Reading substitutions in a minibinder against a DUF488 protein

The target is a DUF488 domain-containing protein from Alphaproteobacteria: MPSVLYTVGYEGADIVHFLRTLQDCGIKRLIDIRDVPISRKRGFSKTALANALEEQGIAYIHLKALGDPKAGREAMRRGDYPAFLEIYSSHIATTEGQKALRKAVELAEESPSILLCYERSPTHCHRTVVAKEMALLTDFTVKNVGVNP

The starting design is a 92-residue minibinder: MARELKNYTPEETLEILDKAVDVLEYESDISDEFRAENEKYVAILKEYRSAVRAGRPSPEVPGIEELLDELRADADPDLQEIFDALYSFLFQ

The site is mostly loop. One target stretch runs from Val36 to Thr47, with hydrophobic Ile38 beside basic Arg40 and Lys41. Nearby are Tyr10, Glu11 and Tyr118, and a helix bearing Lys70, Arg73 and Arg77. The binder meets this positive surface with many acidic side chains. All structures and binding effects here come from computation, with nothing measured. Each round modifies the incumbent, the best design so far.

Round 1, D29E/E33L/D76A, scores far below the starting design. Binder Asp29 had paired with target Arg77, Glu33 with target Lys41, and Asp76 had hydrogen bonded to the target's Gly43–Ser45 loop. Leucine and alanine cannot make those side-chain bonds, but no reliable pose emerges, and blame cannot be divided.

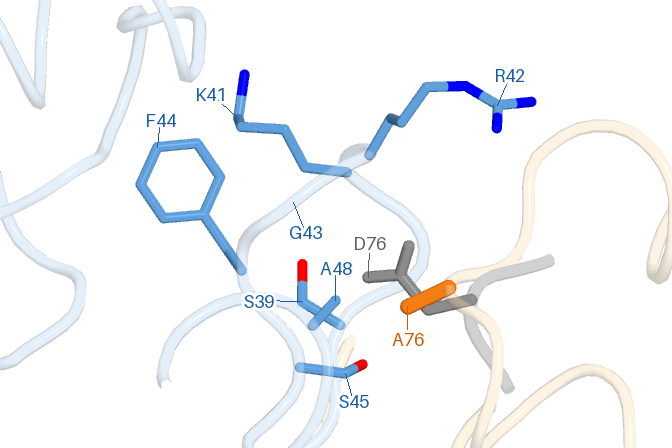
D76A near target Gly43, Phe44 and Ser45, with the old side chain gray, the new one orange and target residues blue. The close-ups each come from a single predicted structure, whose polar contacts are dashed; the text goes by what most predictions agree on, which may be fewer bonds.

Round 2, D22A/F34E/D76N, also lands far below, with no dependable placement. It removes the binder's salt bridge to target Lys70, puts a charge where Phe34 lay against target Arg40 and Lys41, and neutralizes Asp76. Any of these could contribute.

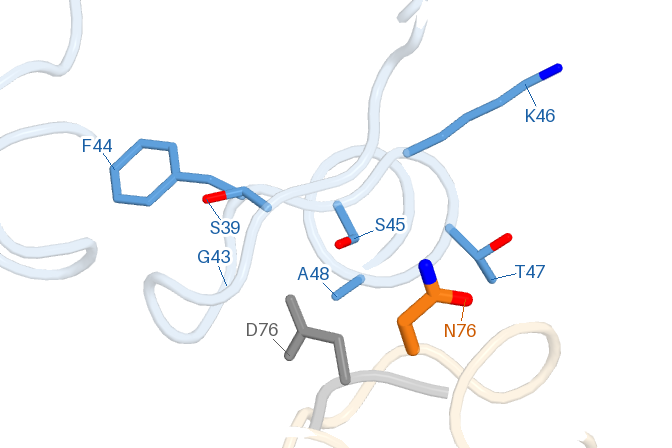
D76N beside target Ser39 and the Gly43–Ala48 stretch.

Round 3 tries S31R/E33Y/F34A and scores far below the incumbent. Binder Ser31 had hydrogen bonded to target Glu11 and Tyr118, while Glu33 and Phe34 engaged target Lys41. Crowding and lost contacts are plausible causes, but the new pose is too uncertain to tell.

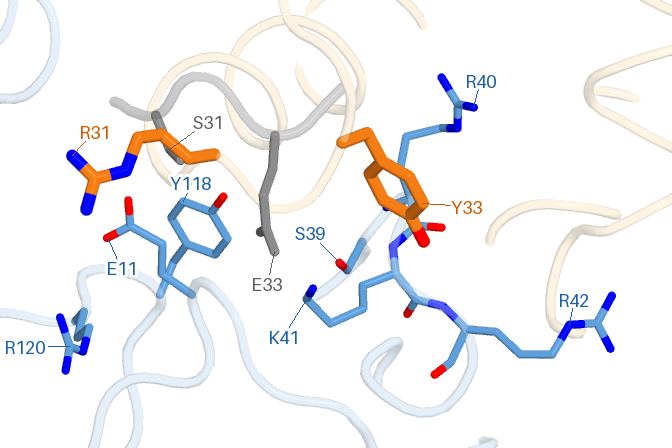
E33Y and S31R laid onto the earlier pose, near target Glu11, Lys41 and Tyr118.

With D29S/S31P/D78T, round 4 falls far below as well and yields no trustworthy complex. Two binder carboxylates disappear, including Asp78, which bonded to the target backbone at Lys46 and Thr47. Proline also removes Ser31's hydroxyl and restricts the loop.

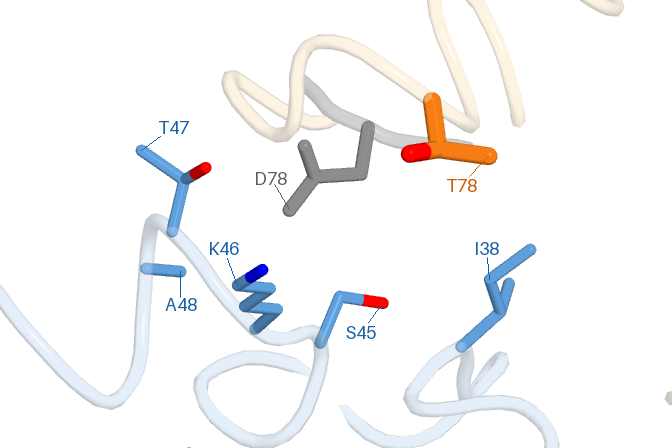
D78T beside target Ser45, Lys46 and Thr47.

Round 5, L24F/S28T/A73F, scores above the starting design and becomes the incumbent. Binder Phe24 rests on target Arg40 as leucine did, and an aromatic face can suit a guanidinium group. Thr28 hydrogen bonds to target Glu11 and, through its backbone, to Tyr118, where serine had no lasting contact. The binder's Phe73 makes no steady target contact. The pose shifts, bringing binder Lys19 onto target Val36 and Tyr26 onto Tyr118, while Asp29 leaves target Arg77. Thr28 is a tempting explanation, but its effect is not isolated.

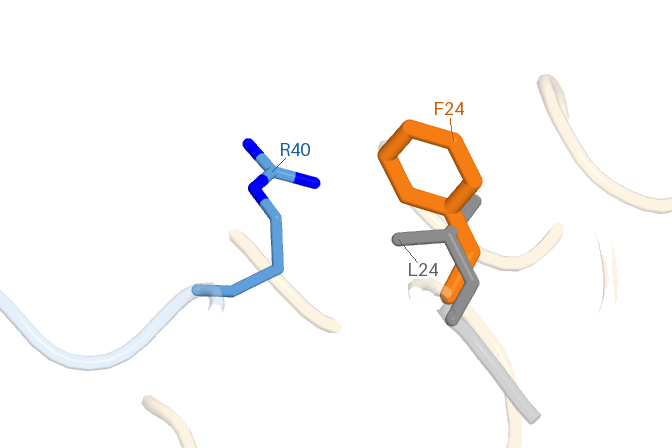
L24F next to target Arg40.

R49Y, in round 6, scores about level with the incumbent and is not kept. Binder Arg49 sat near the like charge of target Lys70, and tyrosine makes no persistent contact. Any relief may be small, or offset by minor losses at target Arg40 and Lys41.

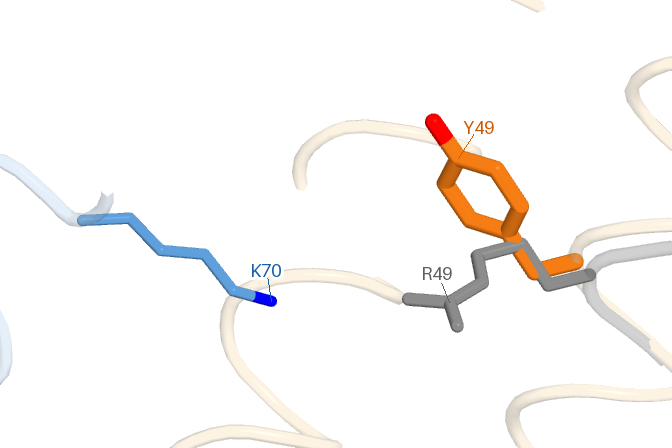
R49Y with target Lys70.

Round 7 combines R49H/D76E/L79K and scores far below, without a credible pose. Besides replacing binder Arg49, it lengthens the side chain bonded to target Ser45 and swaps a leucine touching target Ile38 for lysine. A positive charge seems ill suited there, though it is not tested alone.

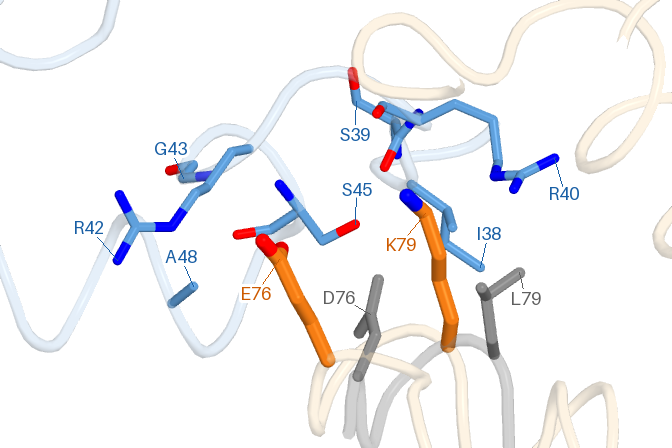
D76E and L79K laid onto the earlier pose, near target Ile38, Arg40 and Ser45.

Round 8, V23A alone, comes in far below the incumbent. Binder Val23 touched target Ile38 and Arg40, whereas alanine reaches only Ile38. The binder shifts, losing its Lys19 contact with target Val36 and its Tyr26 contact with Tyr118. Valine's extra bulk probably helps seat the first helix.

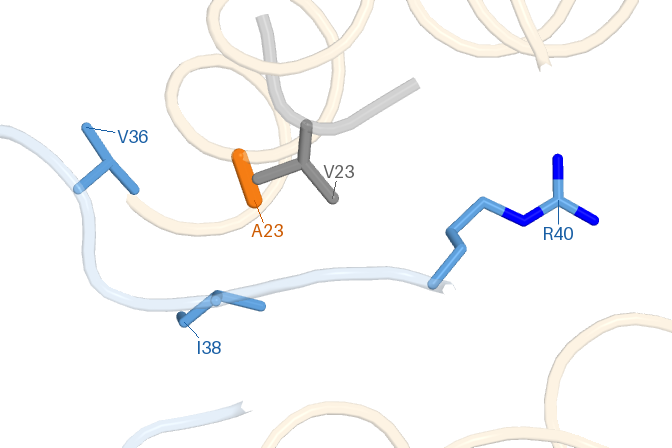
V23A among target Val36, Ile38 and Arg40.

In round 9, D22A scores below the incumbent. Binder Asp22 lay against target Lys70 and formed a salt bridge with Arg73, while alanine only grazes Val36. The pose moves, and the contacts with target Val36 and Tyr118 lost in round 8 go again. In this sequence, the charge appears to help hold the helix in position.

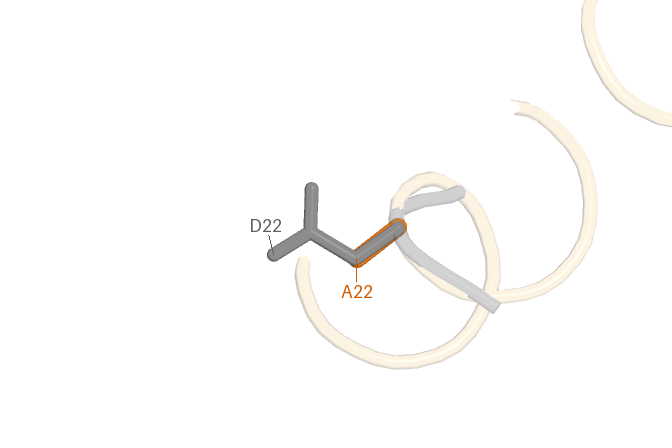
D22A with the old binder laid onto the new pose, and no target residue near enough to draw.

Round 10 makes D76G, which scores far below. Binder Asp76 hydrogen bonded to target Ser45, and glycine keeps no regular contact. The shift even costs binder Asp22 its salt bridge to target Arg73. Losing a polar anchor while loosening the loop could explain so wide an effect.

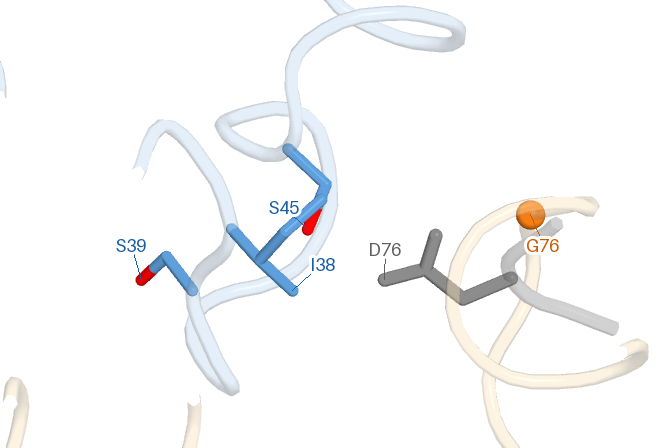
D76G near target Ile38, Ser39 and Ser45.

V23R/E27K/E37Y puts round 11 far below the incumbent, with no settled binding mode. Binder Glu27 had hydrogen bonded to target Tyr10 and Ser39, Glu37 had paired with Arg40, and Val23 had touched Ile38. Removing two acids and adding two bases probably works against this positive surface.

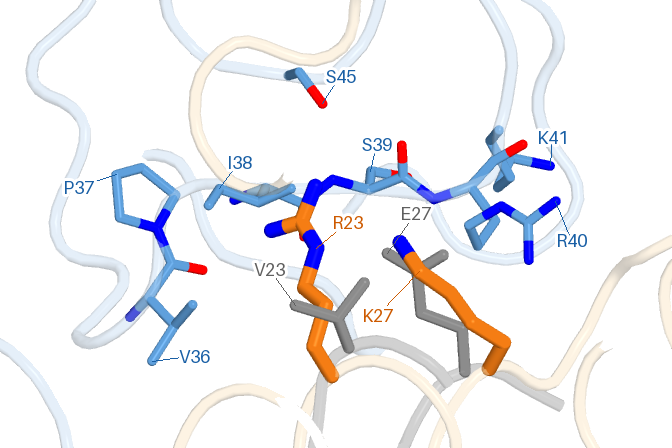
E27K and V23R laid onto the earlier pose, near target Ile38, Ser39 and Arg40.

Round 12, K19Q, scores above the incumbent and replaces it. Glutamine keeps lysine's contact with target Val36 without the charge, which may ease repulsion. Binder Asp18 now touches target Lys70, Thr28 adds a hydrogen bond to Tyr118, and Asp78 lies against Lys46, although minor contacts with target Arg40 and Lys41 lapse.

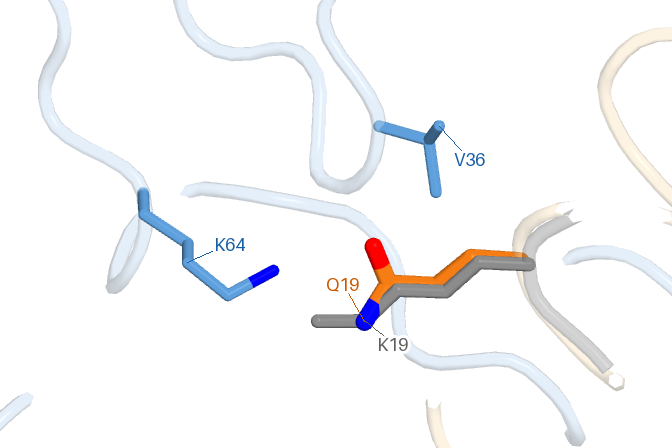
K19Q with target Val36 and Lys64.

Round 13, V23A/Y26D/I82T, scores far below and binds in a different modelled pose. Binder Tyr26 had spanned target Arg73, Tyr118 and Glu119. Now the backbones of Asp26 and Ala23 bond to target Lys46, and Thr82 bonds to Arg40 where isoleucine touched Ile38. V23A was already costly alone, so the others' share is unclear.

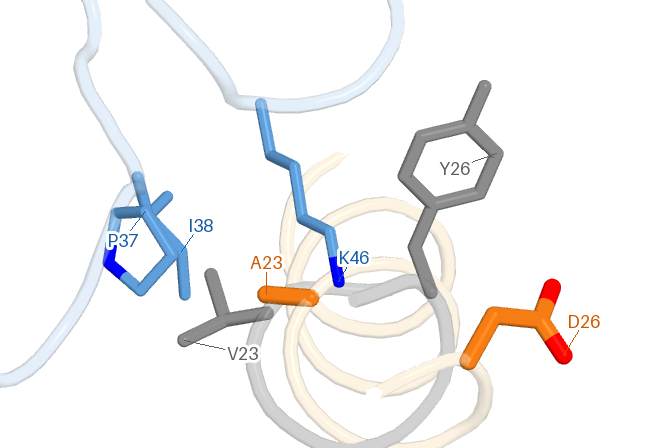
V23A and Y26D with the old binder laid onto the new pose, near target Pro37, Ile38 and Lys46.

Round 14 repeats D22A, which this time scores above the incumbent and is kept. The salt bridge to target Arg73 goes, and alanine just brushes Val36 and Arg73, so the contacts do not explain the gain. The only sequence difference from round 9 is K19Q. Perhaps binder Asp22 was balancing Lys19 and became dispensable once that charge was gone.

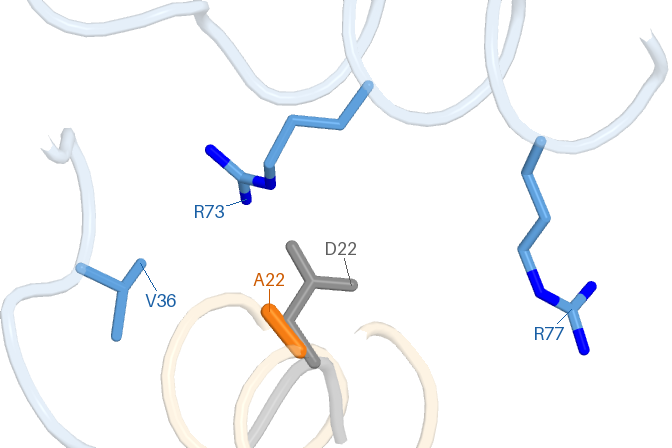
D22A near target Val36, Arg73 and Arg77.

Round 15, T13A/D76N/I82L, scores above the incumbent and takes over. Binder Asn76 keeps the hydrogen bond to target Ser45 and adds one to the Ser39 backbone, plausibly because an amide can donate as well as accept. Leu82 touches target Ile38 as isoleucine did, and binder position 13 has no steady contact either way. Credit belongs to the set, though asparagine at 76 is evidently tolerated here.

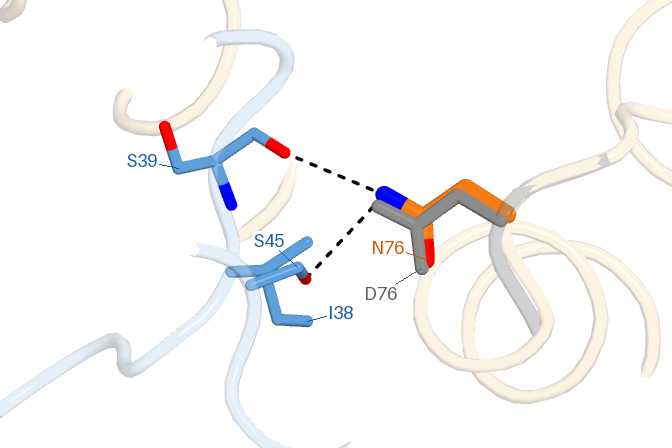
D76N with target Ile38, Ser39 and Ser45.

The best design carries T13A/K19Q/D22A/L24F/S28T/A73F/D76N/I82L and scores far above the start, with a confidently predicted interface: MARELKNYTPEEALEILDQAVAVFEYETDISDEFRAENEKYVAILKEYRSAVRAGRPSPEVPGIEELLDELRFDANPDLQELFDALYSFLFQ

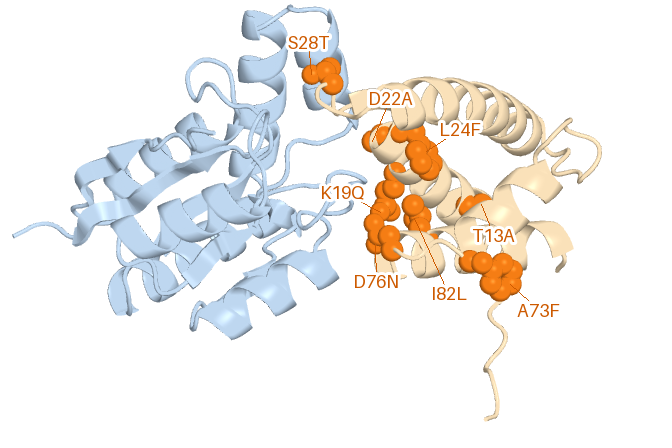
The final complex, with the target pale blue, the binder pale orange and changed side chains as orange spheres.

The predictions favor hydrophobic cover for target Ile38, supplied by binder Val23, Leu79 and Leu82. Target Arg40 is met by binder Phe24 and Phe34, with Glu37 and Asp74 providing countercharge. Binder Tyr26 lays a ring against target Tyr118, and the polar run of Glu27, Thr28 and Asp29 bonds to target Tyr10, Glu11, Ser39 and Lys41. The target's Ser45–Thr47 stretch suits short hydrogen-bonding side chains, binder Asn76 and Asp78, while binder Asp18 and Glu25 pair with target Lys70 and Arg77.

The firmest single-substitution evidence favors neutral glutamine over lysine at binder position 19, and argues against shrinking Val23 or putting glycine at 76. Alanine at 22 is favored only alongside Gln19. Adding positive charge or stripping several polar contacts at once also fares poorly in the predictions, though that evidence comes from combined substitutions.